# Nanobody variants against a thioredoxin-like fold protein

The target was a thioredoxin-like fold domain-containing protein from the Terrabacteria group.

Target sequence: MTETAAPVFALLTQDDCPQCTRLKRMLEQPLRGRFTDQIQVVHRQEHPGAFSELTAQHGIRSTPALLHLASGRLLTETGSLGEVSAFLNSAVSAS

Starting nanobody, numbered sequentially along the chain like the target: EVQLVESGGGLVQPGRSLTLSCAASGFPARFNEMGWYRQAPGKQRELVAAIDGRRIRYADSVKGRFTISRDNAKNSIYLQMNSLRPEDTALYYCARRWTELTGRTIFVWGQGTQVTVSS

Modelled complex:
Amino acid sequence: MTETAAPVFALLTQDDCPQCTRLKRMLEQPLRGRFTDQIQVVHRQEHPGAFSELTAQHGIRSTPALLHLASGRLLTETGSLGEVSAFLNSAVSAS
Amino acid sequence: EVQLVESGGGLVQPGRSLTLSCAASGFPARFNEMGWYRQAPGKQRELVAAIDGRRIRYADSVKGRFTISRDNAKNSIYLQMNSLRPEDTALYYCARRWTELTGRTIFVWGQGTQVTVSS
Repeated sequence: MTETAAPVFALLTQDDCPQCTRLKRMLEQPLRGRFTDQIQVVHRQEHPGAFSELTAQHGIRSTPALLHLASGRLLTETGSLGEVSAFLNSAVSAS
Repeated sequence: EVQLVESGGGLVQPGRSLTLSCAASGFPARFNEMGWYRQAPGKQRELVAAIDGRRIRYADSVKGRFTISRDNAKNSIYLQMNSLRPEDTALYYCARRWTELTGRTIFVWGQGTQVTVSS
């Protein structure tokens, strides 16, 4: 069996969301893709069931949103590289 | 660790029924698209059924005969296969389908469970 690590975070997105596009670029470029393999994208139009379950359970009312899956910690103010970086780094631990 | 473990395969006569089970661990199945895929010898792996929340999809060849379901308490999905035909013979895989940040679709597969339909 091939070992497969579970993603640590969910990134909730939807169509017609410029801030979602901006956050994805932030994760790719300034953050150098360091978290790419740890983030599961849950796009409203692609995975409406999963999107609905996550938003209902965690009180998520806007996109983009970053969610730490194990704890339920949520970041909705994603315009700041510093806050996004702090959120992702503080939630990621060596196994 | 993410793991998917299938069970319930076997040898059955045409017209009979089987129920496949897939136990998921390491992630909550309800937050992911889950599905059943099958691969017959010499053929490509093909979708049989997928479930994402309440949204369900079936391959045309199995509509009306197969039913996918999910039990969130058991973190499991199931495939009820009725009116089995010899052409349903295949190795059946449970899969988790998700989208990486890059936009790439990622599948996590179980080991598969064999279903053989013959007289």

Every structure and effect on binding here was computed by a structure prediction model, so each is a plausible estimate and none was measured.

## Round 1: G53->F

The replacement G53->F, in the nanobody's CDR2, came out behind the starting design in the prediction. The glycine had only grazed target G49 and A50, and with phenylalanine the nanobody could not be placed reliably. There may have been too little room for a ring beside that target helix. The starting design remained the template, the best design so far.

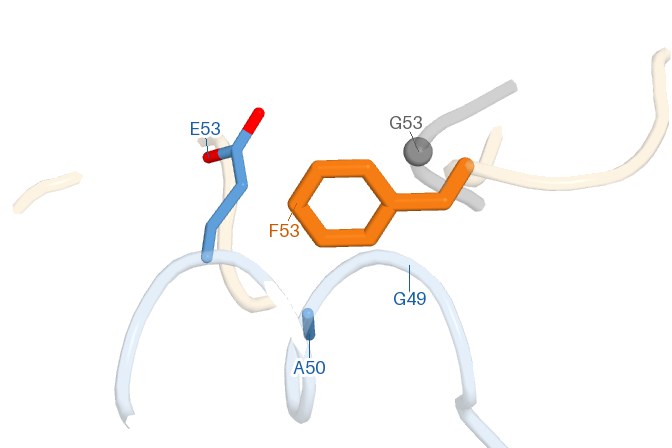
G53->F beside target G49, A50 and E53, with the old side chain in gray, the new one in orange and target residues in blue. Here and below, any dashes link polar atoms that lie close in one sampled model; the discussion ignores those that don't recur across predictions.

## Round 2: D52->R

D52->R, also in CDR2, was expected to reduce affinity and was dropped. The aspartate had rested against target H47 and G49 and hydrogen-bonded to the backbone of G49 and A50. A short carboxylate suits the exposed amides at the start of a helix, a role that a long, positive arginine probably could not fill. The variant's binding position was uncertain.

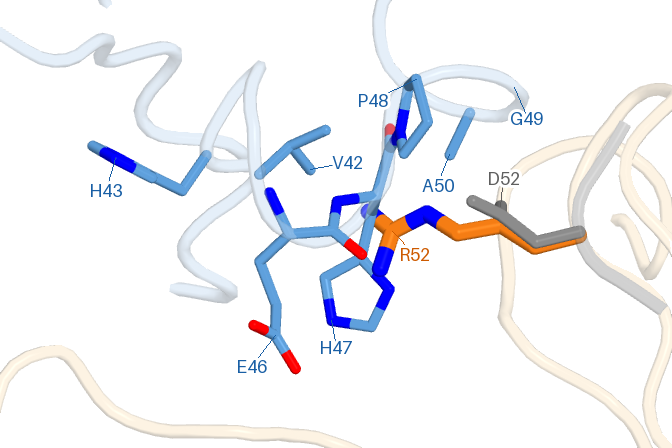
D52->R laid onto the earlier design's pose, with target residues including H47, G49 and A50.

## Round 3: T99->L

With T99->L in CDR3, the design came out far ahead in the prediction and became the template. Threonine had lain against target V41, in a strand, and shared a main-chain hydrogen bond with it. Leucine kept both interactions and also reached target E46 and H47, suggesting that the longer hydrophobic side chain filled unused space. Nanobody E33 and R97 gained hydrogen bonds to target H47, while nanobody V2 lost contact with target A6.

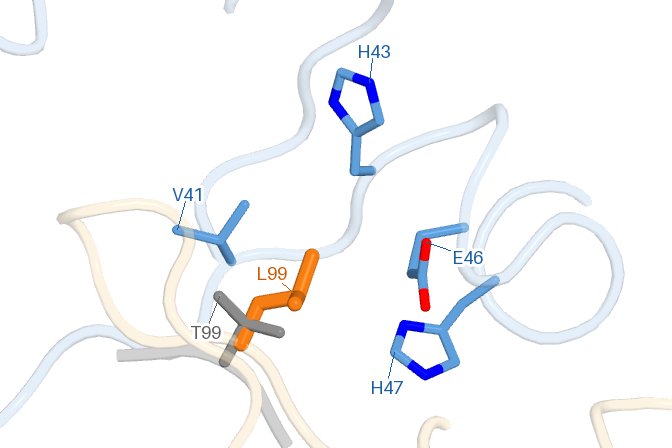
T99->L with target V41, H43, E46 and H47.

## Round 4: E100->F

E100->F in CDR3 fell far behind the new template in the prediction and was discarded. The glutamate had made only glancing contact with target V41, yet the phenylalanine variant gave no dependable complex. So marginal a contact did not explain a loss of this size.

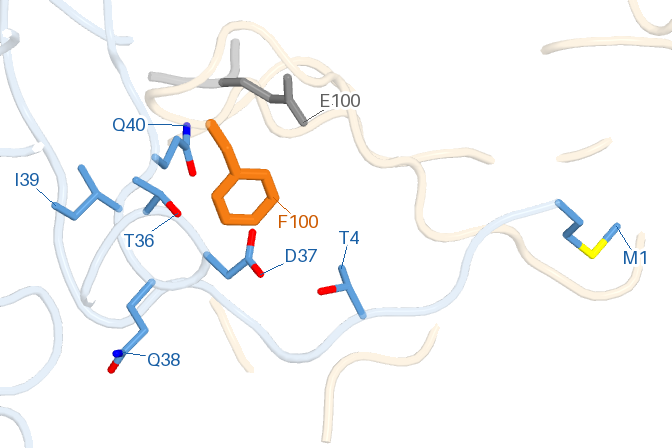
E100->F near target M1, T4 and the stretch from T36 to Q40.

## Round 5: R104->P

A large reduction in affinity was expected from R104->P in CDR3, so the template stayed. The arginine had formed a salt bridge with target E3, and the variant had no trustworthy placement. Proline removes the charge and restricts the backbone, and either effect could have unsettled the loop.

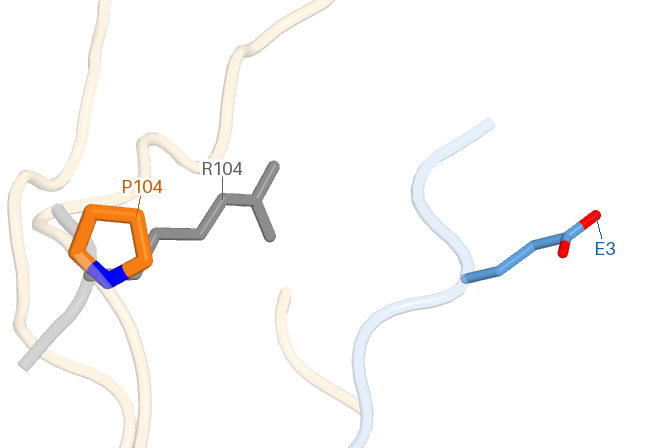
R104->P with target E3.

## Round 6: D52->E

D52->E came out far behind in the prediction and was not kept. In the template, the aspartate still touched target H47 and G49 and bonded to the backbone of G49 and A50. With glutamate, the arrangement of the complex was unclear. Since the charge was unchanged, side-chain length seemed to matter here.

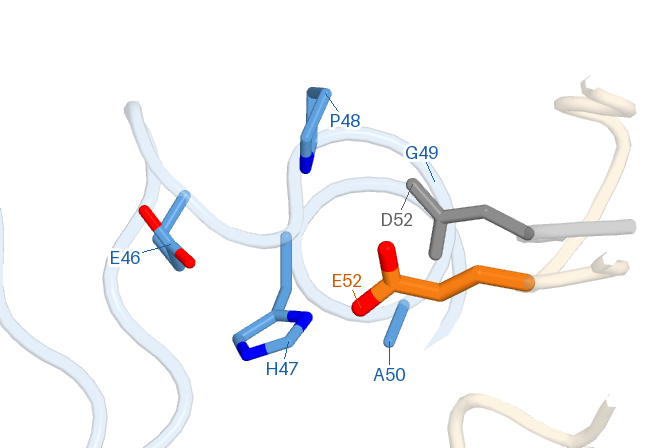
D52->E beside target E46 through A50.

## Round 7: R30->K + W98->K

Together, R30->K + W98->K were expected to reduce affinity greatly, and neither was retained. R30 in CDR1 had made a salt bridge with target E53 and a hydrogen bond to Q57, while W98 in CDR3 had leaned on target Q40. No convincing complex emerged for the variant. Lysine offers neither arginine's spread of hydrogen-bond donors nor tryptophan's broad face, but the loss could not be assigned to either replacement.

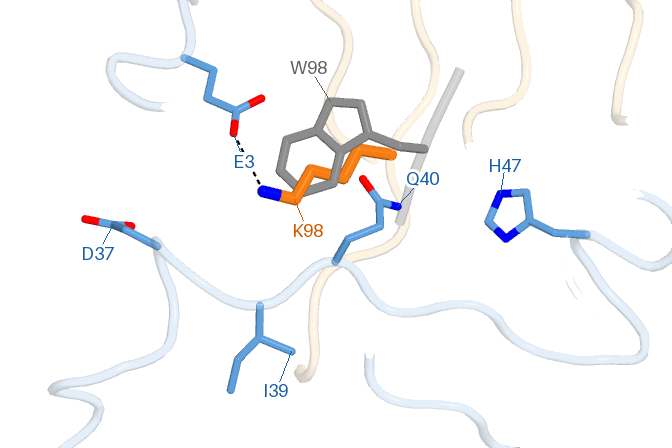
W98->K with target E3, D37, I39, Q40 and H47.

## Round 8: F31->Y + T102->S

F31->Y + T102->S came out ahead in the prediction, and both entered the template. In CDR1, tyrosine lay against target helix residues E53 and L54, as phenylalanine had. In CDR3, neither threonine nor serine at 102 had a consistent target partner. The contacts therefore left the gain unexplained, and neither replacement could be credited alone.

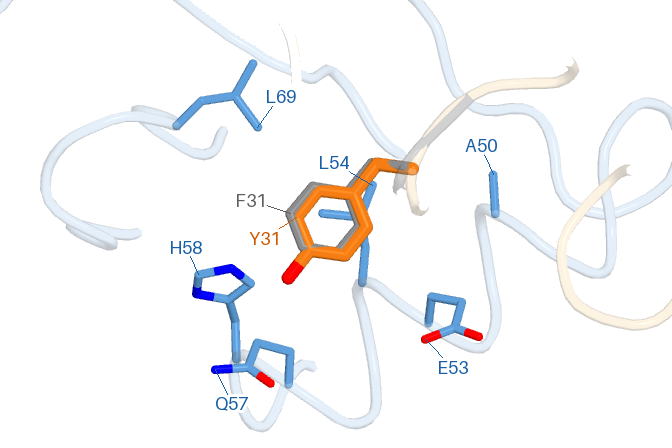
F31->Y with target residues including E53, L54 and Q57.

## Round 9: R96->Y + R97->K

The prediction put the CDR3 pair R96->Y + R97->K far behind, leaving the template unchanged. R96 had hydrogen-bonded to target Q40, whereas tyrosine merely brushed target A6 and P7. R97 had formed a salt bridge with target E46 and a hydrogen bond to H47, and lysine kept neither despite its matching charge.

Elsewhere, nanobody D52 gained a hydrogen bond to target H47, and W98 reached target A6 and I39. Nanobody E1 moved off the like-charged target E3, and V2 lost its main-chain bond to target T4. The new contacts apparently did not make up for the lost ones, though each replacement's share was unresolved.

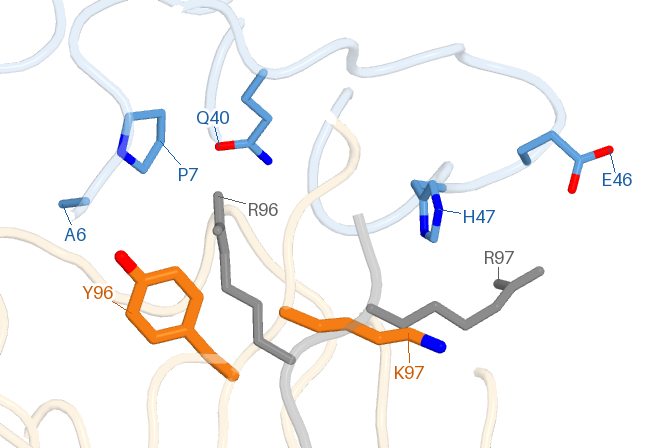
R96->Y + R97->K with target A6, P7, Q40, E46 and H47.

## Round 10: Y31->F + L99->I

Y31->F + L99->I was expected to reduce affinity and was set aside. Phenylalanine kept the contacts with target E53 and L54 and added Q57. Isoleucine preserved the main-chain bond to target V41, but rested on H47 where the template's leucine had covered V41 and E46. Nanobody E100 gained contact with target T36, while V2 lost its bond to target T4 and F27 left target P7. Isoleucine's branch near the backbone may have fitted less well, although the missing tyrosine hydroxyl could also have contributed.

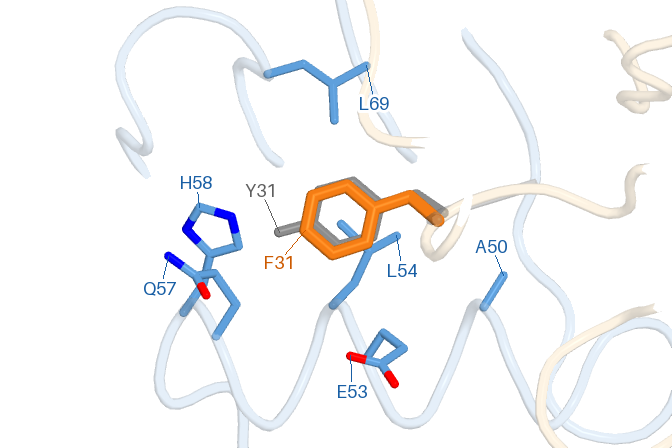
Y31->F with target residues including E53, L54 and Q57.

## Round 11: L101->E

L101->E in CDR3 landed far behind in the prediction, and leucine was retained. It had nestled against L27 in a target helix, whereas the glutamate variant could not be positioned with confidence. Bringing a charge against that hydrophobic side chain would probably have meant shedding water with little in return.

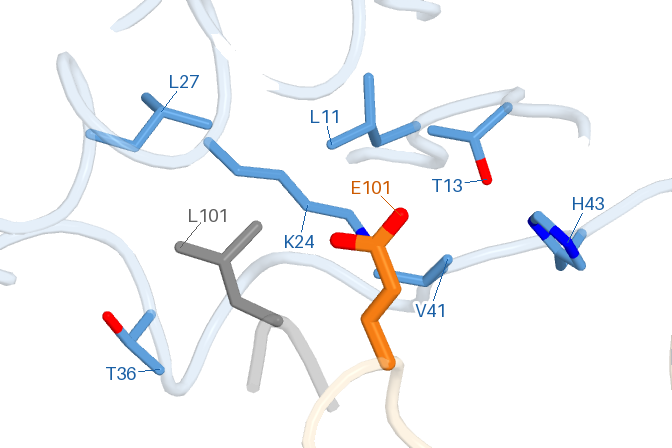
L101->E laid onto the earlier design's pose, with target residues including L27, T36 and V41.

## Round 12: D52->E

On the current template, D52->E was again expected to reduce affinity sharply and was rejected. This time its contacts could be read. Glutamate stayed against target H47 and G49 and hydrogen-bonded to H47, but lacked aspartate's bonds to the backbone of G49 and A50. Nanobody E1 also left target E3, and V2 lost its bond to target T4. The extra methylene probably carried the carboxylate out of line with the helix amides.

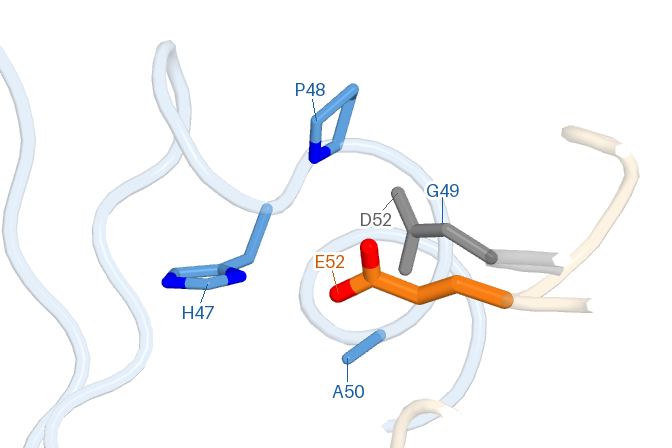
D52->E with target H47, P48, G49 and A50.

## Round 13: Y31->L

The CDR1 variant Y31->L came out far behind in the prediction and was not carried forward. Tyrosine had spanned target E53 and L54, but leucine reached only L54. Nanobody E1 was no longer close to the like charge of target E3, which evidently did not compensate. A broad aromatic ring seemed to suit this helix surface better than a smaller aliphatic group.

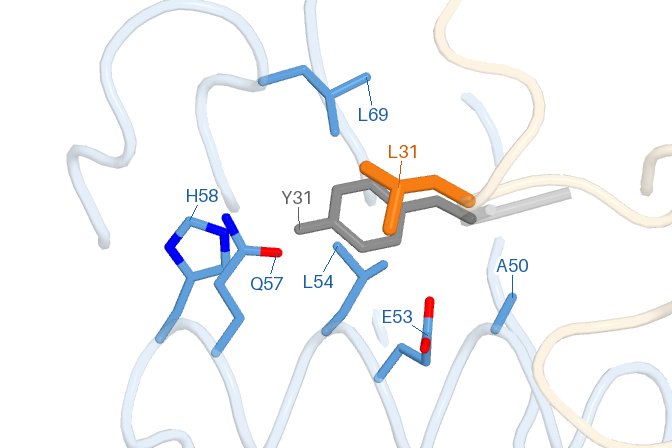
Y31->L with target residues including A50, E53 and L54.

## Round 14: E33->N

Predicted affinity dropped steeply with E33->N in CDR1, so glutamate stayed. It had both touched and hydrogen-bonded to target H47, and the asparagine variant yielded no reliable binding geometry. The shorter, neutral side chain may have lacked the reach or the charge to engage the histidine.

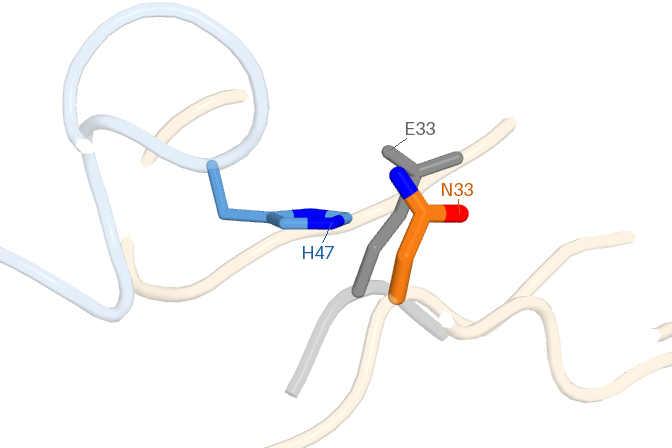
E33->N with target H47.

## Round 15: F27->R

F27->R in CDR1 finished far behind the template in the prediction and was dropped. Phenylalanine had sat against target P7. Arginine instead contacted target A6 and hydrogen-bonded to the backbone of P7, while nanobody D52 lost its bond to the backbone of target G49. Aromatic rings pair well with proline, and the new polar contact appeared a poor substitute.

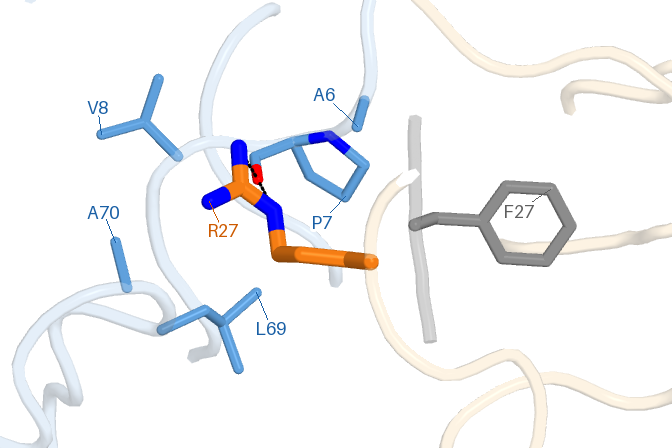
F27->R with target A6, P7, V8, L69 and A70.

## Round 16: R96->N

R96->N in CDR3 was expected to reduce affinity by a wide margin, and the template held. The arginine's hydrogen bond to target Q40 disappeared, and asparagine made no lasting contact, probably because it was too short. Unlike round 9, this variant isolated position 96 and showed that the prediction was sensitive to it alone.

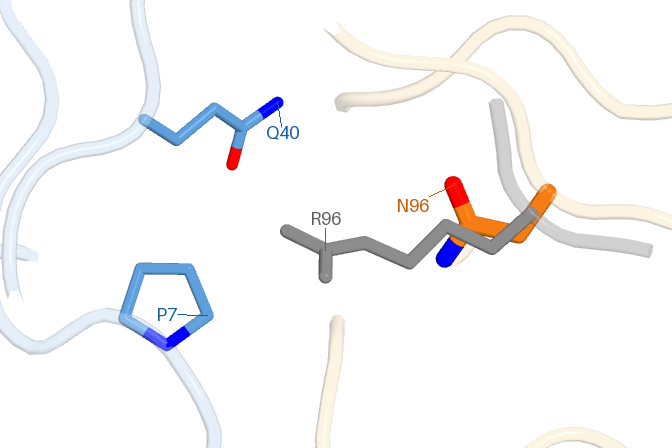
R96->N with target P7 and Q40.

## Round 17: G53->S

With G53->S in CDR2, the design fell far behind in the prediction and was discarded. Glycine had skimmed target G49, A50 and E53, and serine left the nanobody's placement in doubt. Since both a small polar residue and a large aromatic one had lost ground here, the position may have required glycine's minimal size or its backbone freedom.

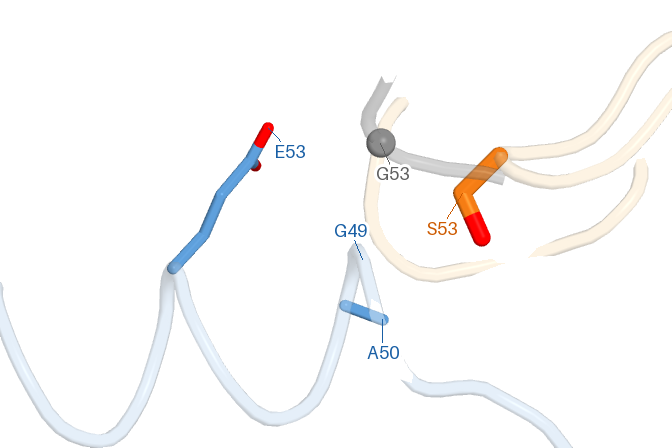
G53->S with target G49, A50 and E53.

## Round 18: R55->I

R55->I in CDR2 was expected to enhance affinity and joined the template. Arginine had lain against target P48 and hydrogen-bonded to the backbone of E46. Isoleucine gave up that bond but kept the proline contact, which a compact hydrophobic side chain may have suited better. Nanobody I106 also gained contact with target E3 as nanobody E1 moved away from it, so relief of charge repulsion could have contributed.

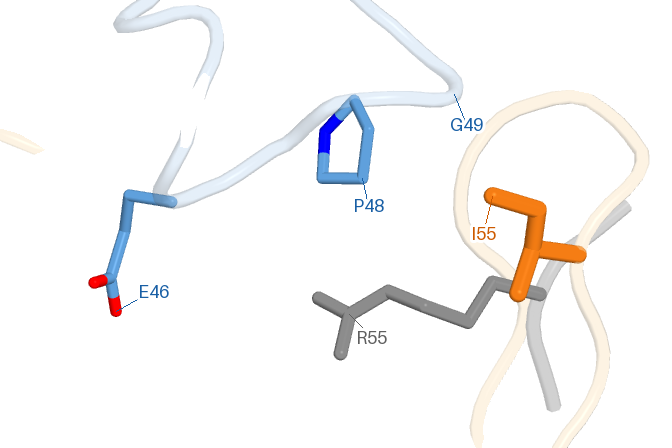
R55->I with target E46, P48 and G49.

## The best design and what the target favored

The round 18 template was the best design overall. It carried F31->Y + R55->I + T99->L + T102->S and came out far ahead of the start in the prediction, with a confidently modelled interface.

Final nanobody: EVQLVESGGGLVQPGRSLTLSCAASGFPARYNEMGWYRQAPGKQRELVAAIDGRIIRYADSVKGRFTISRDNAKNSIYLQMNSLRPEDTALYYCARRWLELSGRTIFVWGQGTQVTVSS

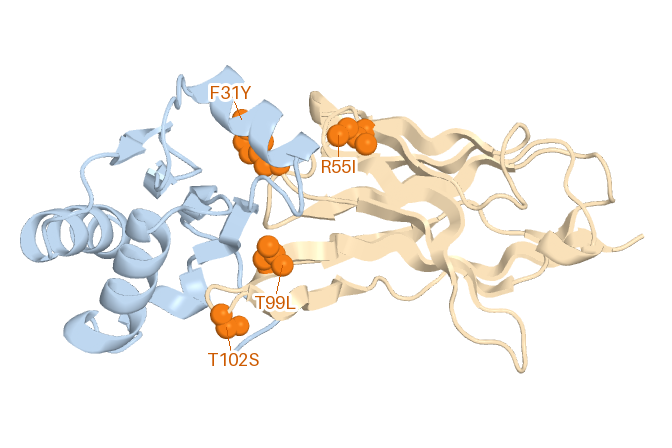
The whole final complex, with the target in pale blue, the nanobody in pale orange and side chains that differ from the start as orange spheres.

The predictions favored hydrophobic side chains of the right shape at several nanobody positions. Leucine at 99, the largest gain, covered target V41 and E46 while its backbone paired with V41. Leucine at 101 met target L27 and T36, and isoleucine at 55 met target P48. Aromatic rings were preferred at 27, against target P7, and at 31, against target E53 and L54.

They also favored polar side chains of particular lengths: aspartate at 52 for the target backbone at G49 and A50, glutamate at 33 for target H47, and arginine at 96 for target Q40. Nanobody R97, engaging target E46 and H47, and W98, lying on target Q40, looked worth keeping too, though each was changed only as part of a pair.

The predictions argued against lengthening the nanobody side chain at 52, shortening those at 33 or 96, adding one at 53, giving up the rings at 27 or 31, or placing an acid at 101. Phenylalanine at 100 and proline at 104 were also disfavored, for less certain reasons.